The starting design is a helical minibinder of 63 residues, modelled with its middle segment lying across loops, strands and a helix of its target, an HTH merR-type domain-containing protein from Bacillota.

Target: MSNMIGIDKLSQEIGVTSRTLRHWESQGLFVSQRDSSSGWRMYDEQTVLAIRITAWLRGFDIGIKEIKVVLADMTFRTAHQVMTQYANEMNDHKNECISKEITLKKWLEQSHKYLNEPITAQLLLQLSHVPSLHSNMKHEVTMPMSNQWNYYPSSIKFVTLPPMRMASHVVVSASPEEEAIESLADWLVQAELQGTARLFGKNEEPLPEFESNVYDYGYGVYASIPENIDIPSDFTEARFSGGVYAMMESTDDITGSWQLLMEKLNEHPDYEPDSEARFCLEEHIRNDNPAGSSNAYWLQLFEPVRKRIK

Starting design: MIDYDDLSEEGRRKAEAILSAPDPEAARQRLLNPGYVAPLSPEELAYLFRLADEQIAIAEEER

Here is the predicted structure of the unmutated complex.
Amino acid sequence: MSNMIGIDKLSQEIGVTSRTLRHWESQGLFVSQRDSSSGWRMYDEQTVLAIRITAWLRGFDIGIKEIKVVLADMTFRTAHQVMTQYANEMNDHKNECISKEITLKKWLEQSHKYLNEPITAQLLLQLSHVPSLHSNMKHEVTMPMSNQWNYYPSSIKFVTLPPMRMASHVVVSASPEEEAIESLADWLVQAELQGTARLFGKNEEPLPEFESNVYDYGYGVYASIPENIDIPSDFTEARFSGGVYAMMESTDDITGSWQLLMEKLNEHPDYEPDSEARFCLEEHIRNDNPAGSSNAYWLQLFEPVRKRIK
Amino acid sequence: MIDYDDLSEEGRRKAEAILSAPDPEAARQRLLNPGYVAPLSPEELAYLFRLADEQIAIAEEER
């Protein structure tokens, strides 16, 4: 038995207004039929399914263009792809808000001593901790989030790292980053290098074995040092050749931050990833705000790059 | 536990790179680069490490 449902009854069943249903139809998401006697909009079972999918996805504020992609084949695979992309966009916005909050807290703390001073250009320059939005990557029309979000996309910078002599320490444990940094930082203080050394990290073997509940993993920390410094036997000398990198600040979601960096880089017109040939780096930056953060360090991510061939 | 047919297109390209690599230890080392593996799920990454370990074991037996 073929069933047709009128717009008023369907509106009540789905919990969206009749105006919303007419709007969605005007946007090309589906087509109603007209009852020959009343002229009212009527919907067959297939159209009702399309409307239910639309209402489902609109509940997450997913845009009309993306909903059309799902309606074209009506598979959970396509819906999962669309929703995954949207979730990534939401996470990026969250990460930028967190980064801005940290910078704002630093600014509030540092500006406290100037509360009785007039605002001058010189003081503004001294107090500037606004996260950089500038990079070789432009903030363009390709933003993945809907227009309903006041979203500021992350930016990347292209930097050239110099060749560096390094003292390295590789740790395998449940928390190798912290252990390796602690060991090197203690030595760097003794050597009076804590103010000039840069700390780079890189993944080392082994990886966690998730299926076996083995969570020990390898991580190496590499401190840049002068040529004339002797390296203790606890550490190993390494040499880093440097080169051009795409750099981006990480949030606490390090995996998500790498995904975002690579998405932005893969769309960049001038540079492409080179991590098939050169290793990635994570720079550990000491947090100078001891009162406002539980994290002693935050990360800058470095993806090696090469210029695209025209 | 996933298998080859469950891999994304990117996961399959990386699996084929491992299988064809002249140096399976170098191929395994690339999987430590977070930028290289960023588009992969954790399950896909675990699959690729198992694949690389199998290739290393085969190479060691042939010595």
């Amino acid at each position: 038995m073929s069933n047709m449902i009128g717009i008023d009854k369907l509106s009540q069943e789905i919990g969206v207004t009749s105006r919303t249903l007419r709007h969605w139809e005007s946007q090309g998401l589906f087509v109603s039929q007209r009852d020959s006697s009343s002229g009212w909009r009527m919907y067959d079972e297939q159209t009702v399914l399309a409307i239910r999918i639309t209402a489902w996805l609109r509940g997450f504020d997913i845009g009309i263009k993306e909903i059309k992609v799902v309606l074209a084949d009506m598979t959970f695979r396509t819906a999962h792809q669309v929703m995954t992309q949207y979730a990534n966009e939401m996470n990026d916005h969250k990460n930028e808000c967190i980064s801005k909050e940290i910078t704002l807290k630093k600014w509030l703390e540092q500006s406290h001593k100037y509360l009785n001073e007039p605002i001058t250009a010189q003081l503004l320059l001294q107090l500037s901790h606004v996260p950089s939005l500038h990079s070789n990557m432009k903030h363009e029309v390709t933003m993945p989030m809907s227009n309903q979000w006041n979203y500021y996309p992350s930016s990347i910078k292209f930097v050239t790292l110099p060749p560096m002599r390094m003292a390295s320490h590789v740790v395998v444990s449940a928390s190798p980053e912290e252990e390796a940094i602690e060991s090197l930082a203690d030595w760097l203080v003794q050597a009076e290098l804590q103010g000039t050394a840069r700390l780079f990290g890189k993944n080392e073997e082994p990886l966690p074995e998730f299926e076996s509940n083995v969570y020990d993993y390898g991580y190496g920390v590499y401190a840049s040092i002068p040529e004339n410094i002797d390296i203790p036997s606890d550490f190993t000398e390494a040499r880093f050749s440097g080169g051009v990198y795409a750099m981006m600040e990480s949030t606490d979601d390090i995996t998500g931050s790498w995904q975002l960096l690579m998405e932005k880089l893969n769309e960049h017109p001038d540079y492409e990833p080179d991590s098939e040939a050169r290793f990635c780096l994570e720079e550990h930056i000491r947090n100078d705000n001891p009162a406002g953060s539980s994290n002693a360090y935050w990360l800058q991510l470095f993806e090696p790059v090469r210029k695209r061939i025209k | 536990m996933i298998d080859y047919d469950d891999l994304s297109e990117e996961g399959r390209r990386k699996a084929e790179a491992i299988l064809s690599a002249p140096d399976p230890e170098a191929a395994r080392q690339r999987l430590l680069n977070p930028g290289y593996v960023a588009p992969l799920s954790p399950e896909e990454l675990a699959y690729l490490f198992r694949l690389a370990d199998e290739q290393i074991a085969i190479a060691e037996e042939e010595r």

Binder residues Arg28, Gln29 and Leu32 gather around target Glu205. Next along the binder, Asn33 hydrogen-bonds to the backbone of target Ser275 and Cys280, and a short third helix, Pro34 to Ala38, reaches target Trp258, Gln259 and Met262. Structures and outcomes alike are computed: a prediction, not an assay, decides each comparison.

Step 1 mutates the binder with R28K+G35A+Y36R. Arg28 forms a salt bridge with target Glu205, Gly35 grazes the target around Trp258 and Cys280, and Tyr36 rests on target Ser275 and Glu276. Upon these mutations, the complex is predicted to form far less readily, and the start remains the best design so far. No reliable pose emerges, so the new contacts are unknown. A methyl at position 35 may crowd a close approach.

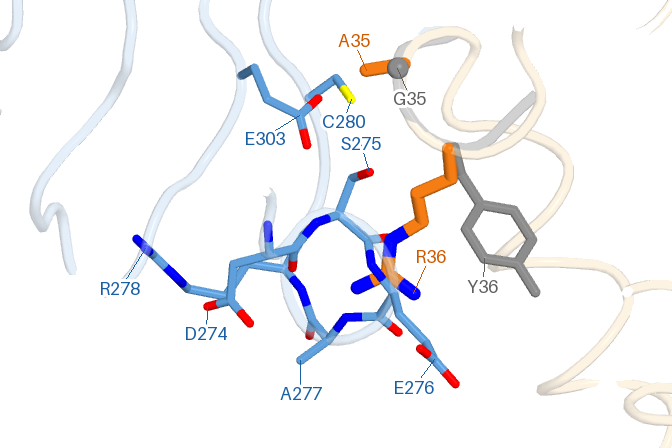
Y36R and G35A laid onto the earlier pose, with old side chains gray, new ones orange and target residues, including Ser275, Glu276 and Cys280, blue. Throughout, dashed lines are the polar contacts of just the one model drawn; only those that persist from model to model count as bonds in the text.

Step 2 is P34V+Y36S+R50L. Binder Pro34 sits against target Trp258 and Cys280, Tyr36 makes a backbone hydrogen bond to target Ser275, and Arg50 has no steady partner. Swapped into the best design so far, these changes sharply impair predicted binding. The variant has no dependable placement, perhaps because the proline and tyrosine rings both help seat the short helix.

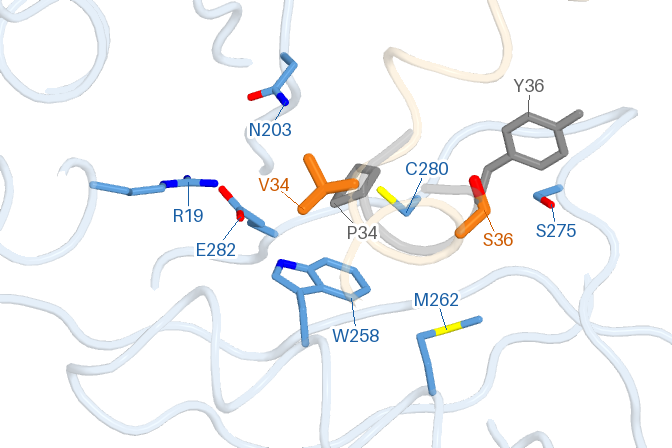
P34V and Y36S, with target Trp258, Ser275 and Cys280.

Step 3, R28H+Q29N+Y36F, replaces binder Arg28 and Gln29, both polar partners of target Glu205, and removes the hydroxyl from Tyr36. The variant is expected to engage the target far less strongly than the best design so far. Its pose is uncertain. The shorter histidine and asparagine may fail to reach the glutamate, though the missing hydroxyl could also matter.

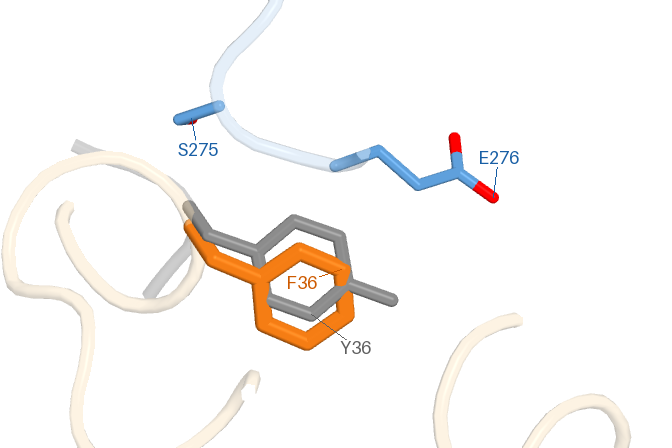
Y36F overlaid on the earlier pose, beside target Ser275 and Glu276.

Step 4 is L32V+Y36R+R50P. Binder Leu32 lies across target Asn203, Glu204, Glu205 and Leu207, Tyr36 covers target Ser275 and Glu276, and Arg50 is unpaired. With these mutations, the modelled complex forms far less readily, and no clear arrangement emerges. Valine has less reach than leucine and proline can break a helix, but neither effect is separable from losing the tyrosine.

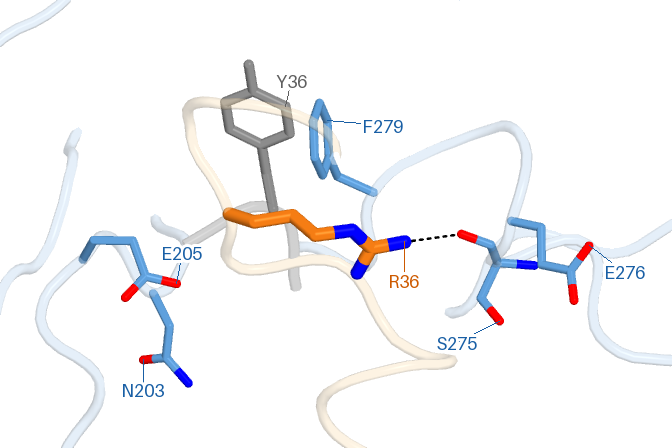
Y36R, with target Ser275, Glu276 and Phe279.

Step 5 is M1Y+L32S+A38L. Binder Met1 touches target Glu211, Leu32 covers the patch around target Asn203, and Ala38 nestles against target Gln259 and Met262. Introduced into the best design so far, the set greatly weakens computed binding. The contacts are unresolved. Serine probably gives up leucine's nonpolar packing, while leucine may overfill the alanine's space.

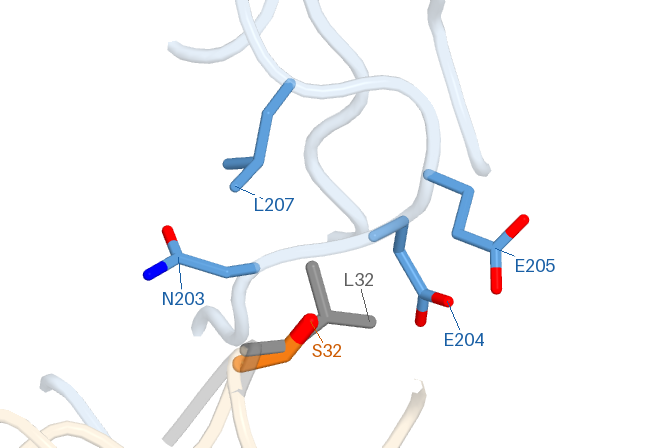
L32S placed on the earlier pose, with target Asn203, Glu204, Glu205 and Leu207.

Step 6, P34Q+Y36R+A38V, alters the binder's short helix where it meets target Trp258, Ser275 and Gln259, respectively. This variant is predicted to hold the target much less strongly than the best design so far. It cannot be placed with confidence. Losing a rigid proline and adding a branched valine could distort this turn.

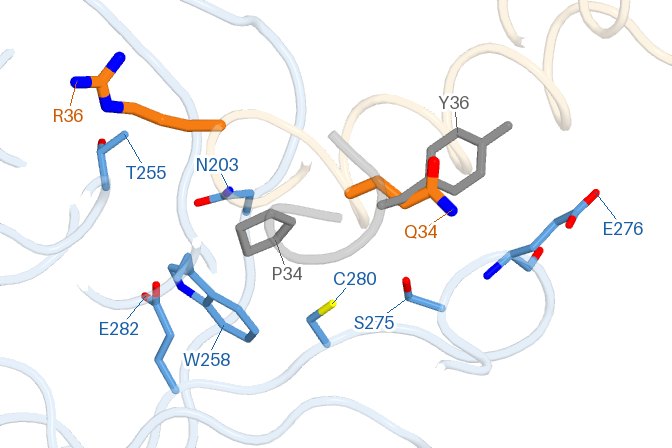
Y36R and P34Q on the earlier pose, with target Trp258, Ser275, Glu276 and Cys280.

Step 7 is E25R+G35R+A38S. Binder Glu25 has no lasting contact, Gly35 brushes the target, and the Ala38 backbone hydrogen-bonds to target Gln259. Upon mutation, the complex is expected to form much less readily. No trustworthy pose shows why, but arginine plausibly needs far more room than the glycine site offers.

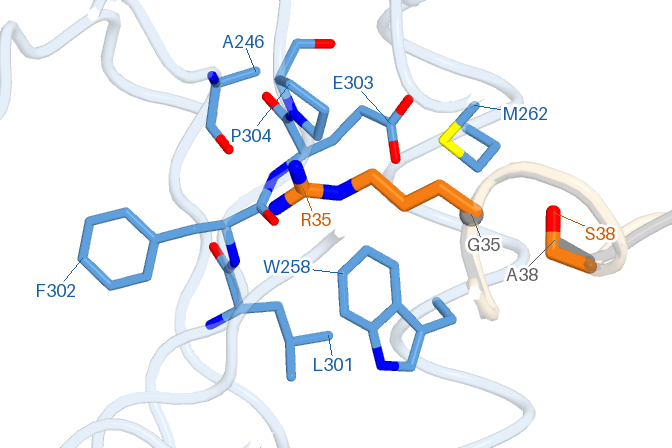
G35R and A38S superimposed on the earlier pose, with target Trp258, Met262 and Glu303.

Step 8, G35A+Y36R, changes the binder glycine near target Cys280 and the tyrosine on target Glu276, keeping Arg28. Placed in the best design so far, the pair severely impairs predicted binding and leaves the pose undefined. The loss in step 1 therefore does not require R28K, although the shares of the other mutations remain unknown.

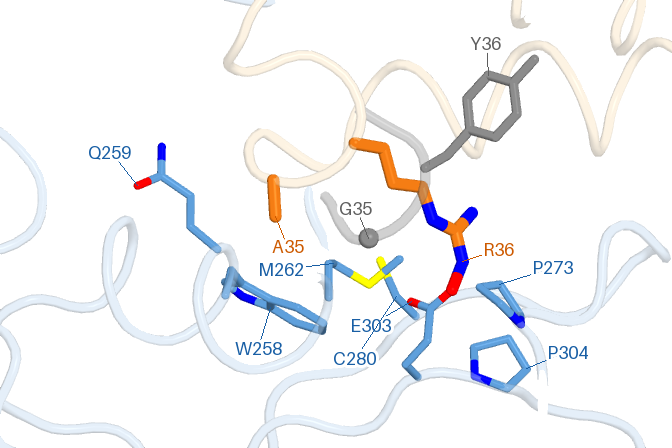
Y36R and G35A, with target Trp258, Met262, Cys280 and Glu303.

Step 9 is M1I+R28Y+A38E, at binder residues that meet target Glu211, Glu205 and Met262, respectively. In the model, the variant engages the target far less strongly than the best design so far. Its contacts cannot be read reliably. Tyrosine cannot keep the salt bridge, and glutamate likely fits poorly where a small nonpolar side chain sat.

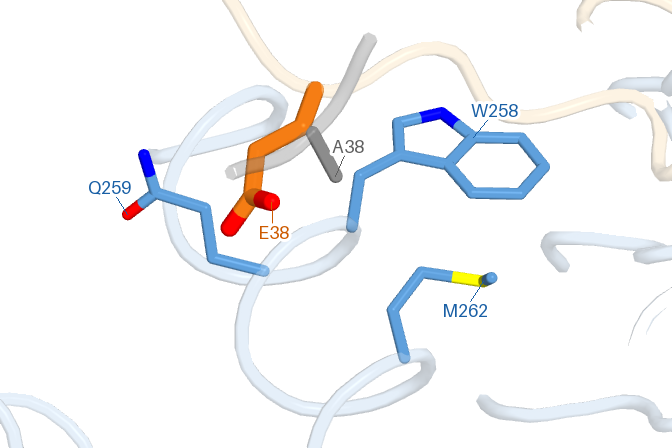
A38E on the earlier pose, beside target Trp258, Gln259 and Met262.

Step 10, R28K+Y36L, exchanges the binder arginine paired with target Glu205 and the ring lying on target Ser275 and Glu276. After this exchange, the complex is computed to form far less readily, with no settled pose. Keeping a positive charge and a bulky side chain is not enough, which suggests that shape matters at one or both positions.

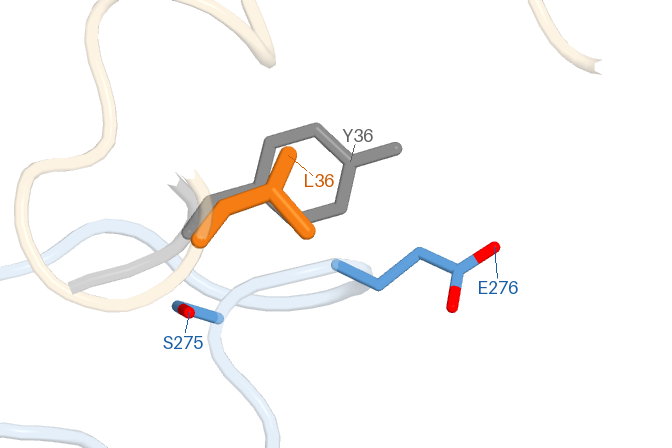
Y36L laid onto the earlier pose, with target Ser275 and Glu276.

Step 11 is P34I+L45I. Binder Pro34 contacts target Trp258 and Cys280, whereas Leu45 makes no regular contact. Swapped into the best design so far, these mutations greatly reduce predicted binding. No convincing pose results. The proline is the likelier cause because it lies in the interface, though L45I could disturb the binder's fold.

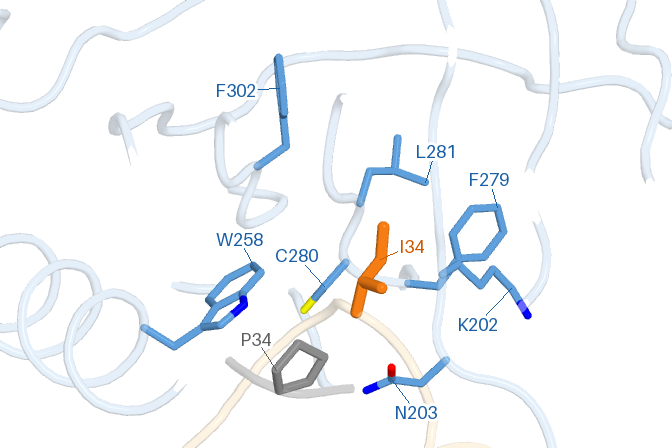
P34I overlaid on the earlier pose, with target Trp258, Phe279 and Cys280.

Step 12 is R12K+Q29S+P39L. Binder Gln29 hydrogen-bonds to target Glu205, while Arg12 and Pro39 have no steady partners. The variant is predicted to engage the target more strongly than the best design so far, and all its mutations are carried forward. Leu39 now rests against target Met262. Lys12 and Ser29 make no stable contact, and the Tyr36 backbone loses its bond to target Ser275. The new nonpolar packing plausibly outweighs the lost hydrogen bonds, but P39L is not tested alone.

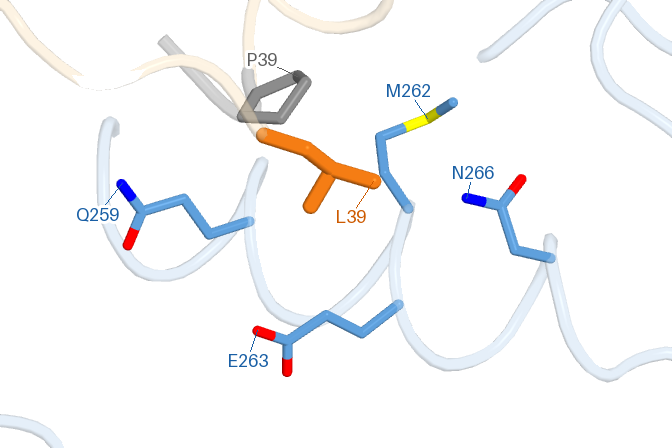
P39L, with target Gln259, Met262, Glu263 and Asn266.

Step 13 is E9P+A21S+F49Q. Binder Glu9 and Ala21 lack regular contacts, and Phe49 leans on target Leu207. Upon these mutations, the modelled complex forms more readily, making this the best design so far. Gln49 still touches Leu207, while Pro9 and Ser21 gain no partners. The pose shifts, so that binder Asn33 packs against target Ser275 and the Tyr36 backbone regains its bond there. This reseating may explain the gain, though the contacts do not reveal which mutation causes it.

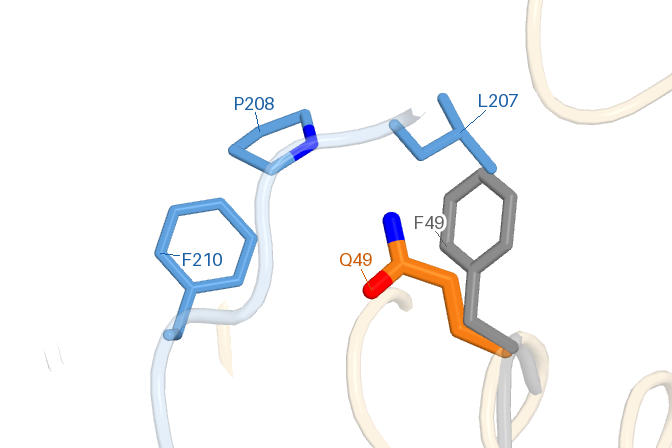
F49Q, with the old binder laid onto the new pose beside target Leu207, Pro208 and Phe210.

Step 14 is R28Y+Q55D. Binder Arg28 now touches target Leu207 as well as pairing with Glu205, and binder Gln55 has no consistent contact. Added to the best design so far, the pair sharply impairs expected binding and is dropped. The pose is unresolved. As in step 9, the lost salt bridge is a likely cause, and extra negative charge may also suit this acidic surface poorly.

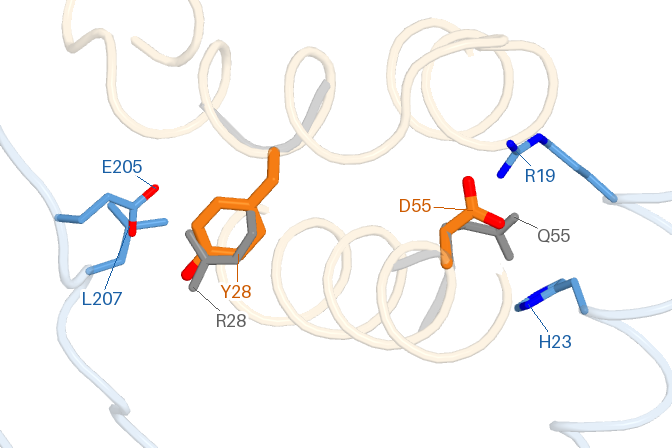
Q55D and R28Y on the earlier pose, with target Arg19, His23, Glu205 and Leu207.

Step 15, D53K+E61R, reverses the charges of acidic residues in the binder's fourth helix, neither in steady contact with the target. The variant is predicted to engage the target more strongly than the best design so far, and both mutations are kept. Lys53 forms a salt bridge with target Glu209, Arg61 stays unpaired, and binder Glu25 now sits near the like charge of target Glu205. The bridge probably helps, although a more positive binder overall may contribute too.

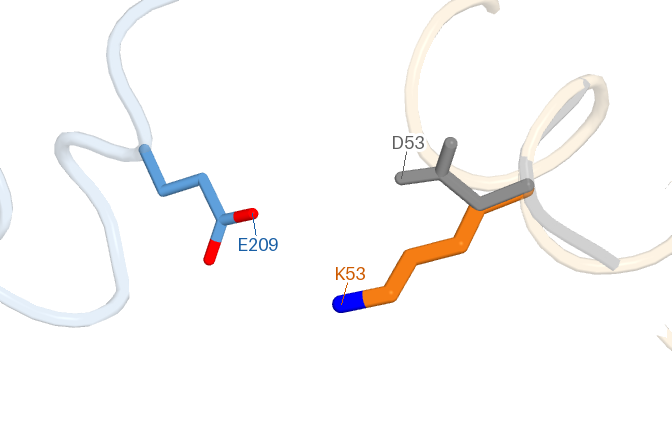
D53K, with target Glu209.

The overall best design carries E9P+R12K+A21S+Q29S+P39L+F49Q+D53K+E61R. Its predicted binding is far better than that of the start, and its interface is modelled with confidence. In this complex, binder Ser29 hydrogen-bonds to target Glu205, and binder Arg50 forms a salt bridge with target Glu211.

Final design: MIDYDDLSPEGKRKAEAILSSPDPEAARSRLLNPGYVALLSPEELAYLQRLAKEQIAIAERER

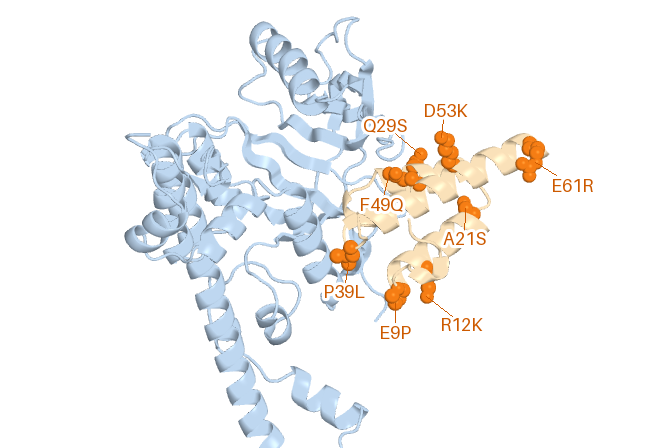
The whole final complex, with the target pale blue, the binder pale orange and side chains that differ from the start as orange spheres.

Against this target, the predictions favor positive side chains facing its acidic loop: binder Arg28, Lys53 and Arg50 for target Glu205, Glu209 and Glu211, respectively. They also favor a closely fitted center, with binder Leu32 across the target's Asn203 to Leu207 stretch, Pro34 against target Trp258 and Cys280, glycine at 35, Tyr36 on target Ser275 and Glu276, and a small Ala38 by target Gln259. Binder Arg30 and Asn33 supply hydrogen bonds to the target backbone, but neither is varied here. At the edges, a leucine at binder position 39 suits target Met262, and positions 29 and 49 accept polar serine and glutamine.

The changes to avoid are replacements of binder Arg28, Leu32, Pro34, Gly35, Tyr36 or Ala38. Every variant that alters any of them is predicted to bind far more weakly, although each carries more than one mutation, so the evidence is firmer for the group than for any single position. The predictions favor keeping that center intact and adding nonpolar packing and complementary charge around it.